# Step by step through a nanobody for a bacterial SmpA/OmlA-domain lipoprotein

The target is a lipoprotein SmpA/OmlA domain-containing protein from bacteria, and the binder is a nanobody. Residues are numbered sequentially along each chain as shown, not by an antibody scheme.

Target sequence: MPRSFICIVSFSIAVDLKTFKQVNTKIEAGQSKQTIQELLGPPGKITNTTKHNKYIWGPEERFWDEIPMGAKLEVWSYTFSDGSLNLYFVDGSEKLNYLAFAPKGVVY

Starting design: EVQLVESGGGLVQAGGSLRLSCVASGIKLGLFNMAWYRQPPGNERDWVATILGRRTNYADSVKGRFTVSRDNAKNTLYLQMNSLEPEDTATYYCWDEFFKIWGQGTLVTVSS

Predicted complex (target, then binder):
Amino acid sequence: MPRSFICIVSFSIAVDLKTFKQVNTKIEAGQSKQTIQELLGPPGKITNTTKHNKYIWGPEERFWDEIPMGAKLEVWSYTFSDGSLNLYFVDGSEKLNYLAFAPKGVVY
Amino acid sequence: EVQLVESGGGLVQAGGSLRLSCVASGIKLGLFNMAWYRQPPGNERDWVATILGRRTNYADSVKGRFTVSRDNAKNTLYLQMNSLEPEDTATYYCWDEFFKIWGQGTLVTVSS
Repeated sequence: MPRSFICIVSFSIAVDLKTFKQVNTKIEAGQSKQTIQELLGPPGKITNTTKHNKYIWGPEERFWDEIPMGAKLEVWSYTFSDGSLNLYFVDGSEKLNYLAFAPKGVVY
Repeated sequence: EVQLVESGGGLVQAGGSLRLSCVASGIKLGLFNMAWYRQPPGNERDWVATILGRRTNYADSVKGRFTVSRDNAKNTLYLQMNSLEPEDTATYYCWDEFFKIWGQGTLVTVSS
């Protein structure tokens, strides 16, 4: 089936997502950037950085030591009414490597 | 629908071991802080253990005997209970901090 065919990717299916509770089971490591954007829309912020910190406080503690020192990190940040979600793409990965959710009001 | 379901309770002799399971649905439990509580017969619900990201904490009465862990692939929280004492007799509940929900509980009875 393919063909020089137009591939219509519709972001016009806008889902009014106000809470992470609504989508917490739908976002998984291994998903493509396209899949994530179809589920959540574009991130509110994209940060490109390099891992220089051996230790981190917060929900990232679960996976931080799995990331090599000096790795390039592309981080997609989403703000929900019930907390903040960070999605990590390591060393140019097109697929999600790690995710961390910080519930509103929780201190790390 | 968000739900937590405990299992693995039963009757065990003092000194024995049990592993409790808490299976989650509608919630990806590896993203959230989870805990085990227990309610001895006729008493209030007492904190047993917490798992916060990678960190675990335990009530003094169970430290060294109980271990909390989780298996994210199975969406399951565990409580390994060793060297059980009659004082450990209780209904055990798992709890999720973010959704503020409890499971139905599983009864553990430790006979001397």

Every structure and every binding outcome described here was computed by a model; none was measured in a laboratory.

1. The first step made four substitutions in the starting design, the first parent: G26->R and K28->D in CDR1, R54->W in CDR2 and F99->L in CDR3. The predicted outcome was a large loss of affinity, so the starting design remained the parent. In it, the backbones of G26 and K28 hydrogen-bonded to the target's N24, and K28 also formed a salt bridge with the target's E28. R54 lay against E61 and R62 and paired with D65, while F99 covered K21 and N24. The model could not place the variant reliably, so its new contacts are unknown. One likely contributor is charge: K28->D puts an acid where a lysine had faced a target acid. The four changes were not separated, so none can be blamed alone.

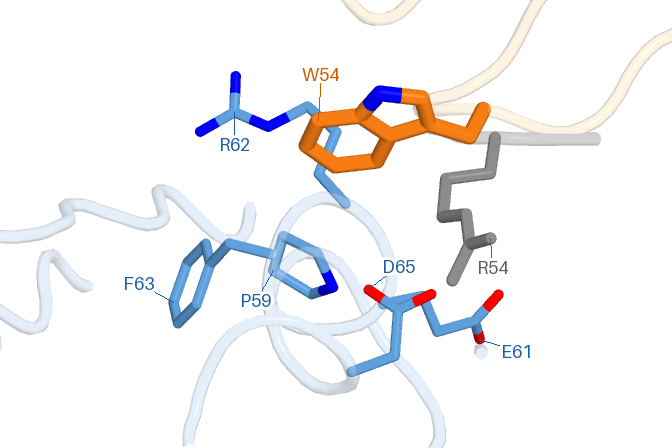
Close-up of R54->W laid onto the parent's pose, with the old side chain in gray, the new one in orange and target residues P59, E61, R62, F63 and D65 in blue. Dashes in these pictures mark polar contacts in a single prediction; some don't hold up in repeat predictions, and the text doesn't count them.

2. Next came G30->L and L31->I in CDR1, R55->L in CDR2 and F98->I in CDR3. Within the binder, these changes together were predicted to decrease affinity for the target sharply, and the parent stayed as it was. G30 had made a backbone hydrogen bond to the target's R62, and L31 had sat against F20 and L99. R55 had held E61 through a salt bridge, and F98 had spread over K21, D82, F101 and P103. The variant had no dependable pose to compare. Leucine cannot replace arginine's charge opposite E61, which may have contributed, but the group was tested only as a whole.

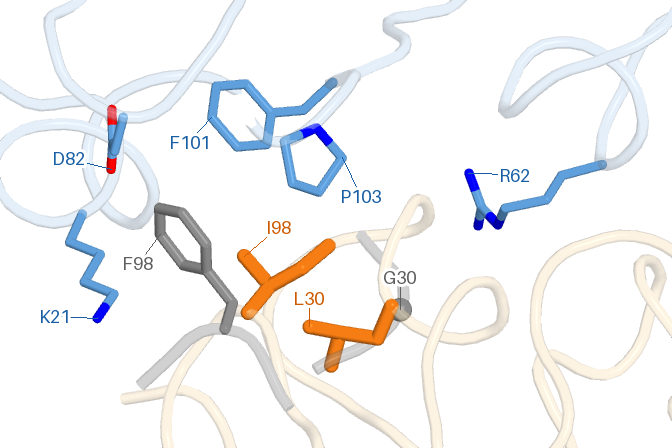
Close-up of F98->I and G30->L, with target residues K21, R62, D82, F101 and P103.

3. The third step was a single substitution in CDR1, G26->L. Built from the parent, this variant was predicted to be much the weaker binder, and it was not carried forward. G26 had no side chain to offer, but its backbone hydrogen-bonded to the target's N24. With leucine there, the model no longer settled on a trustworthy arrangement, so the fate of that bond is unknown. A plausible reason is that a bulky, greasy side chain suits this polar edge of the target poorly.

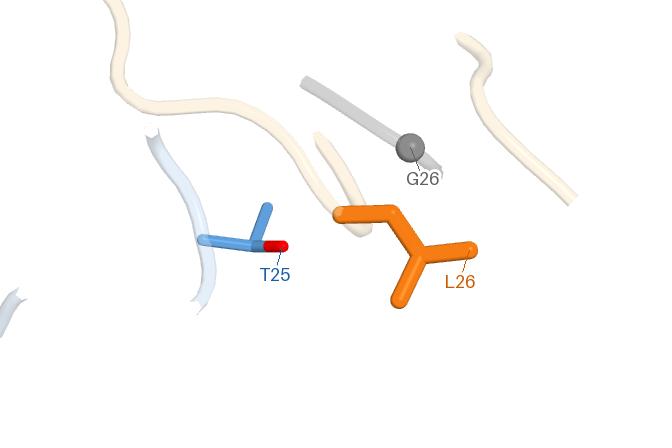
Close-up of G26->L, with target residue T25.

4. The fourth step changed a neighboring CDR1 residue, I27->L. Carrying it, the binder was expected to attach to the target more firmly, and the variant became the new parent. The residue itself made only marginal contact with the target's N24 and T25, before and after. The visible differences lay nearby: the binder's K28 now rested against N24 and T25, while the binder's R70 came close to the target's R62, a pairing of like charges that should not help. Leucine and isoleucine are equally greasy but differently shaped, so the gain may reflect a small shift in how the loop sits.

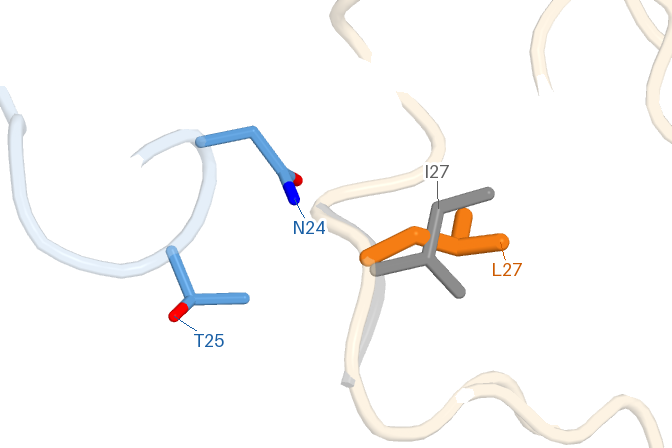
Close-up of I27->L, with target residues N24 and T25.

5. Four substitutions were then made in the I27->L parent: K28->N and N33->T in CDR1, L52->F in CDR2 and F98->S in CDR3. Together they appeared, in the model, to improve binding to the target, and all four were carried forward. N28 kept the backbone hydrogen bond to the target's N24 and the contact with T25, but gave up the salt bridge with E28. T33 lost N33's hydrogen bond to R62. F52 gained contact with P59 and R62, where L52 had reached nothing steadily. S98 kept only P103 from the broad patch F98 had covered, while the binder's V2 now met K21 and F99 met F101. The new aromatic surface at F52 may have offset some of the losses, though the set does not show which change mattered.

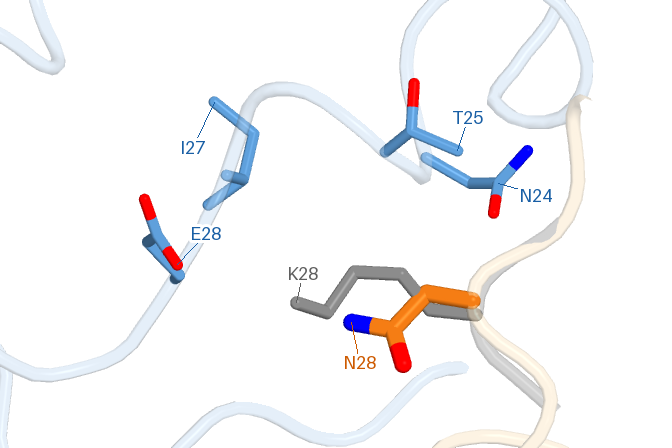
Close-up of K28->N, with target residues N24, T25, I27 and E28.

6. The sixth step combined G30->N in CDR1, F52->L and R55->K in CDR2, and F99->I in CDR3. The predicted outcome was a large loss of affinity, and the parent was kept. There, G30 only grazed the target's R62, F52 lay on P59 and R62, R55 paired with E61, and F99 covered K21 and F101. No reliable pose came back for the variant. R55->K preserves the positive charge, so lost charge is not an obvious explanation. The removal of two aromatic rings, at 52 and 99, is a more likely one, but this step cannot divide the loss among its four changes.

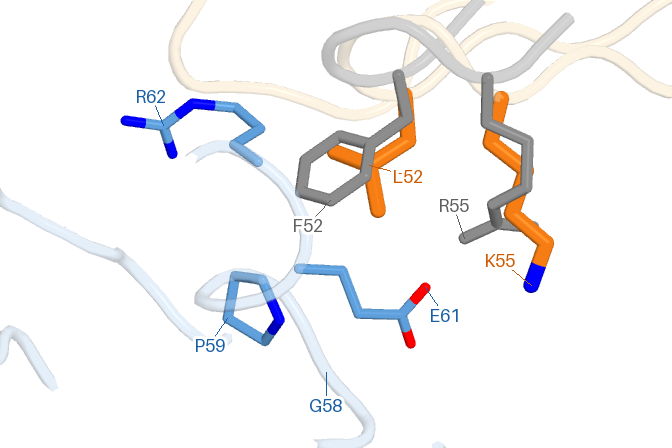
Close-up of F52->L and R55->K, with target residues G58, P59, E61 and R62.

7. A single CDR3 substitution followed, I101->G. Within the binder, this change was predicted to decrease affinity for the target by a wide margin, so it was dropped. I101 had only a glancing contact with the target's K21, and G101 had no lasting one. F99 even picked up a contact with F20. The direct contacts therefore do not account for so large a drop. Glycine is small and flexible, so it may have left the CDR3 loop less well held, an effect a contact list would not show.

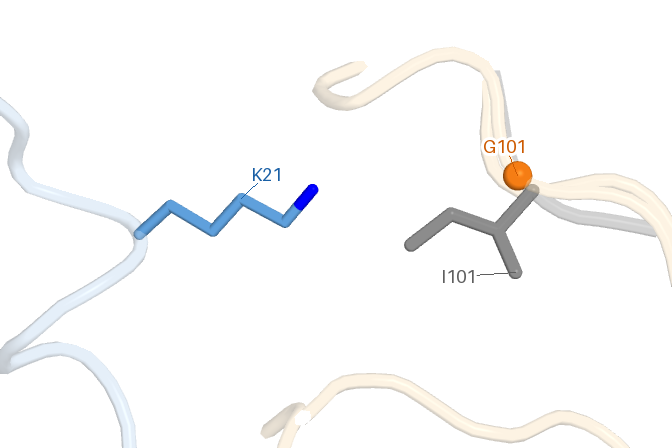
Close-up of I101->G, with target residue K21.

8. The eighth step returned to CDR1 with G30->P alone. Built from the parent, the proline variant was predicted to be far the weaker binder, and the parent was unchanged. G30 sat at the edge of the interface, only brushing the target's R62, so little direct contact was at stake. The model gave no dependable placement for P30. Proline stiffens the backbone where glycine leaves it free, and the loop may have been unable to keep its shape.

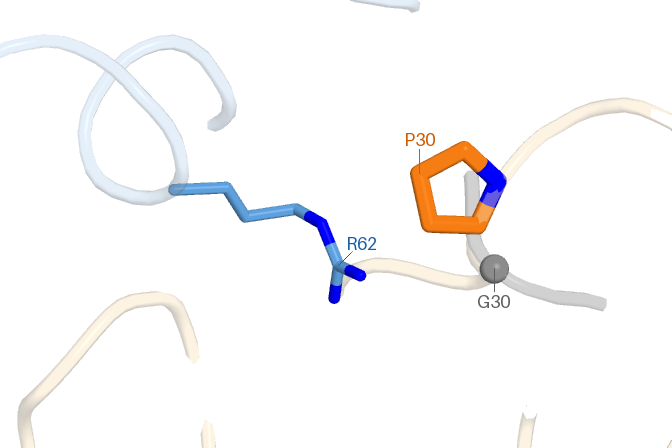
Close-up of G30->P, with target residue R62.

9. Next door in CDR1, L31->F was tried by itself. Carrying it, the binder was expected to attach to the target less firmly, a plain rather than a large loss, and L31 was retained. Both side chains lay against the same greasy pair on the target, F20 and L99. What disappeared was elsewhere: the side chain of the binder's R54 no longer hydrogen-bonded to the backbone of R62. The larger phenylalanine may have crowded a space that leucine already filled, at the expense of its surroundings.

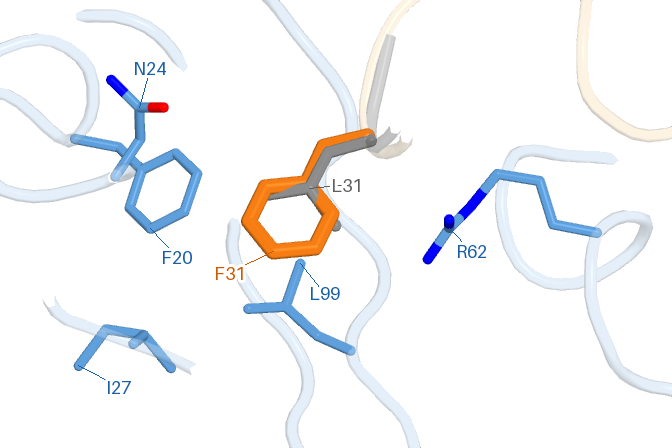
Close-up of L31->F, with target residues F20, N24, I27, R62 and L99.

10. The tenth step was F32->A, also in CDR1. In the model, it appeared to impair binding to the target severely, and F32 stayed. The phenylalanine had reached three target residues, F20, N24 and F101, whereas A32 held none of them steadily. Small gains elsewhere, F52 against G58 and F99 against N24, did not make up for it. The likely reason is size: alanine is too short to replace the ring's broad contact with two target phenylalanines.

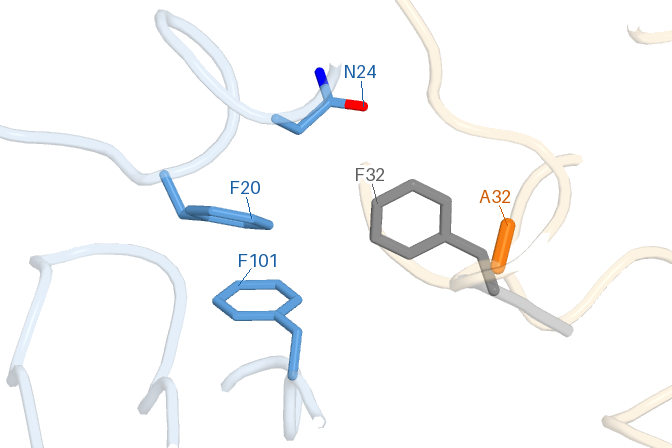
Close-up of F32->A, with target residues F20, N24 and F101.

11. This step made four substitutions: L27->R and L31->N in CDR1, R55->G in CDR2 and S98->A in CDR3. The predicted outcome was a large loss of affinity, and none was carried forward. In the parent, L27 lightly touched the target's N24 and T25, L31 sat on F20 and L99, R55 paired with E61, and S98 rested on P103. The variant's pose was too uncertain to read. Placing polar asparagine against greasy F20 and L99, and removing the charge opposite E61, both look unfavorable, but their separate effects were not tested here.

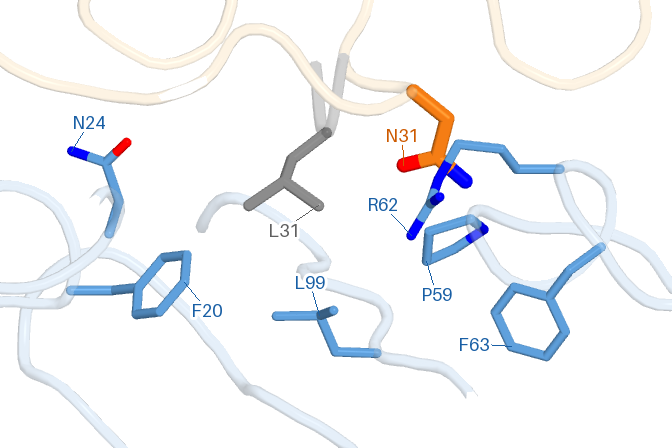
Close-up of L31->N laid onto the parent's pose, with target residues F20, N24, P59, R62, F63 and L99.

12. S98->V was next, alone in CDR3. Within the binder, this change was predicted to decrease affinity for the target strongly, leaving S98 in the parent. Serine had rested on the target's P103. Valine turned to K21 instead, with a backbone hydrogen bond and side-chain contact, and F52 gained G58. In exchange, V2 lost K21 and F99 lost F101. The bulkier side chain may have displaced these neighbors, making its own new contacts a poor bargain.

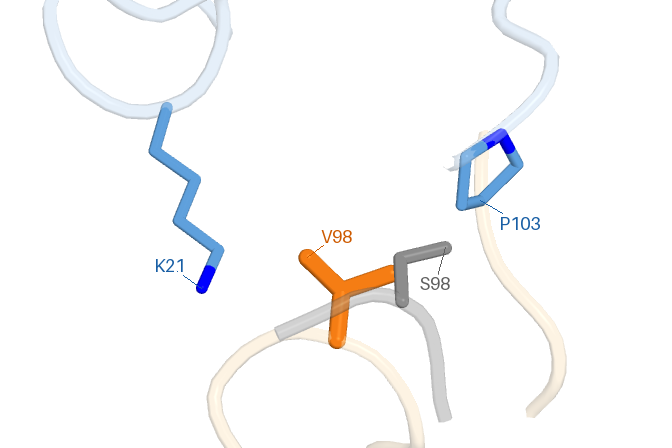
Close-up of S98->V, with target residues K21 and P103.

13. The neighboring CDR3 residue was then changed, F99->V. Built from the parent, this variant was predicted to be much the weaker binder, and F99 was kept. The phenylalanine had covered the target's K21 and F101. With valine, no pose was reliable enough to say what replaced those contacts. Valine is smaller and has no aromatic ring, so it probably could not cover the same surface.

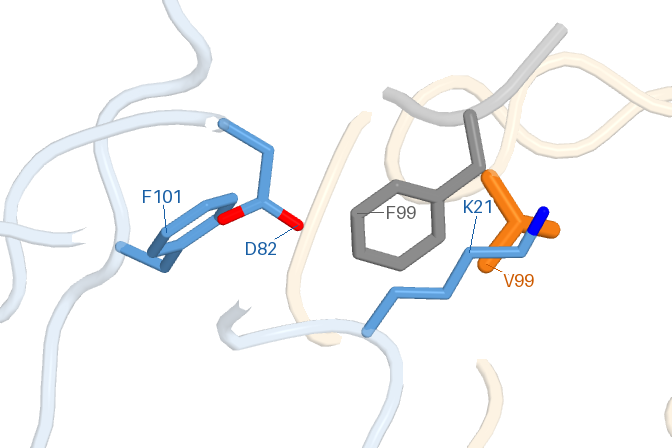
Close-up of F99->V laid onto the parent's pose, with target residues K21, D82 and F101.

14. The fourteenth step returned to the start of CDR1 with G26->E. Carrying it, the binder was expected to attach to the target more firmly, and the variant became the new parent. The backbone hydrogen bond to the target's N24 survived, but the new acidic side chain made no recorded contact of its own. The one listed gain was F99 reaching F20. That is thin evidence for a cause. Being polar, glutamate may simply sit comfortably at this edge of the interface.

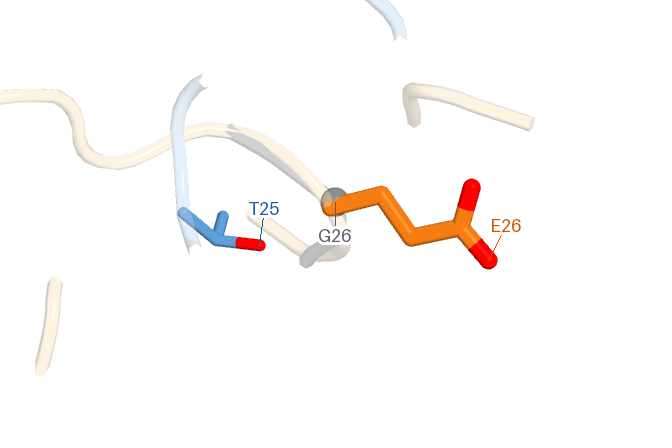
Close-up of G26->E, with target residue T25.

15. L27->I, which restored the starting residue in CDR1, was tested in the E26 parent. In the model, it appeared to impair binding to the target, a plain loss, and L27 stayed. Either side chain only skimmed the target's N24 and T25, so the contacts do not explain the difference. The two residues differ in shape rather than greasiness, which again suggests a subtle effect on the loop.

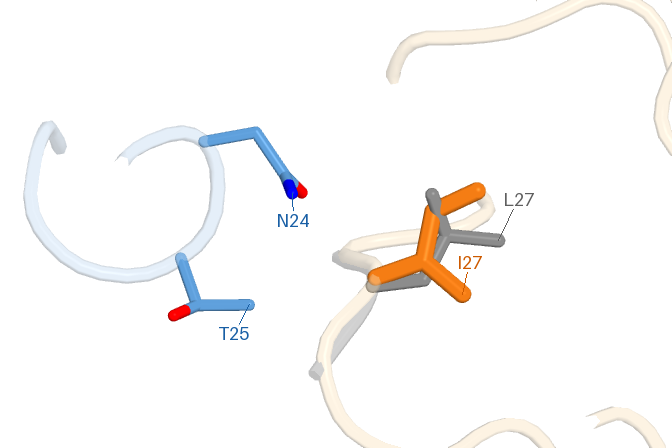
Close-up of L27->I, with target residues N24 and T25.

16. In CDR3, S98->I was tried alone. The predicted outcome was a large loss of affinity, and the parent kept its serine. Isoleucine held on to the target's P103 and added K21, through both side-chain contact and a backbone hydrogen bond, while F52 gained G58. Yet V2 lost K21, F52 lost R62 and F99 lost F20. As with valine, the likely problem is bulk that disturbs neighboring contacts.

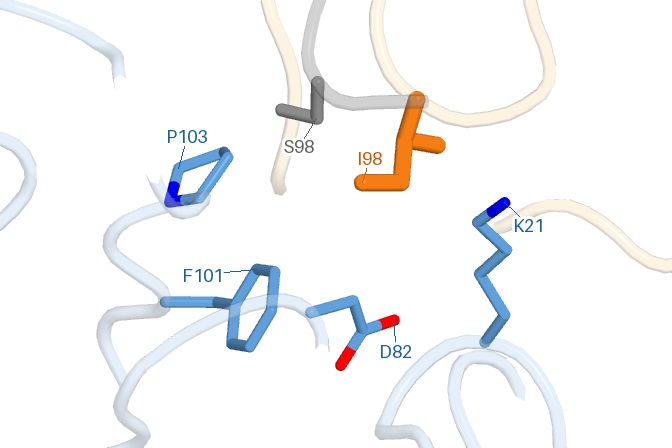
Close-up of S98->I, with target residues K21, D82, F101 and P103.

17. Four substitutions came together here: E26->G, N28->S and G30->S in CDR1, and S98->F in CDR3. Within the binder, they were predicted to decrease affinity for the target, a plain loss, and the parent was unchanged. On paper, much improved. G26 and S28 kept their backbone hydrogen bonds to the target's N24, S28 added one from its side chain to the backbone of N24, and S30 gained a backbone bond to R62. F98 again covered K21, D82, F101 and P103. However, V2 lost K21, and F99 exchanged F20 and F101 for N24. The large ring at 98 may have pushed F99 aside, but the combination leaves the cause open.

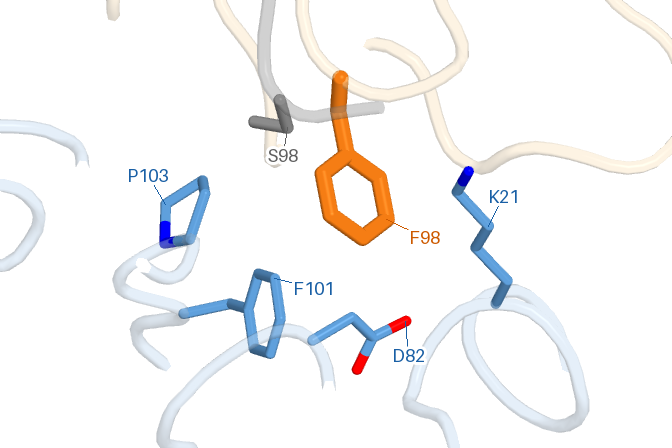
Close-up of S98->F, with target residues K21, D82, F101 and P103.

The best design overall was therefore the parent from step 14, with a large predicted gain in affinity over the starting design.

Final design: EVQLVESGGGLVQAGGSLRLSCVASELNLGLFTMAWYRQPPGNERDWVATIFGRRTNYADSVKGRFTVSRDNAKNTLYLQMNSLEPEDTATYYCWDESFKIWGQGTLVTVSS

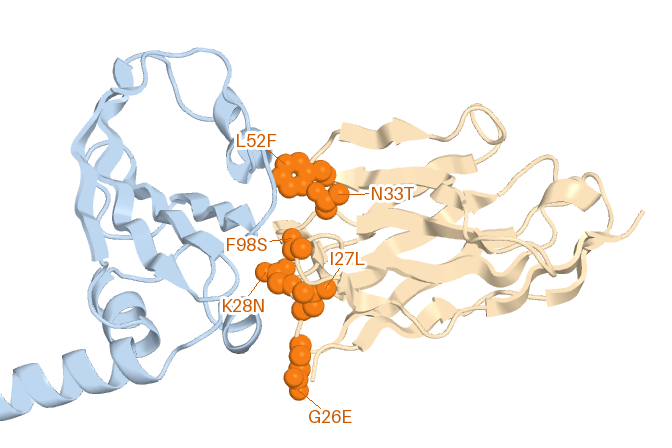
The whole final complex, with the target in pale blue, the binder in pale orange and the side chains that differ from the start shown as orange spheres.

## What this target wants from a binder

The predictions favor a greasy, partly aromatic center. F32 belongs against the target's F20, N24 and F101, and shrinking it to alanine was costly. F99 covers F20, K21 and F101; valine failed there alone, and leucine and isoleucine failed in groups. L31 suits F20 and L99 better than phenylalanine does. F52 adds contact with P59, E61 and R62, though it was only ever changed alongside other residues.

Around that center, the predictions favor positive charge facing the target's acids: R54 toward D65 and E66, and R55 toward E61. Both arginines were changed only in groups, so their individual worth is inferred from their salt bridges.

Some positions matter beyond their direct contacts. At 26, glutamate was favored and leucine was not. At 27, leucine was preferred to isoleucine in two different parents. At 28, asparagine was carried forward within a group, keeping its backbone bond to N24. At 98, small, polar serine was favored over valine and isoleucine, and phenylalanine did no better within a group.

The predictions advise against proline at 30, glycine at 101 and bulky side chains at 98. They also caution against counting contacts: several variants gained new ones while neighboring residues lost theirs, and were still predicted to bind less well.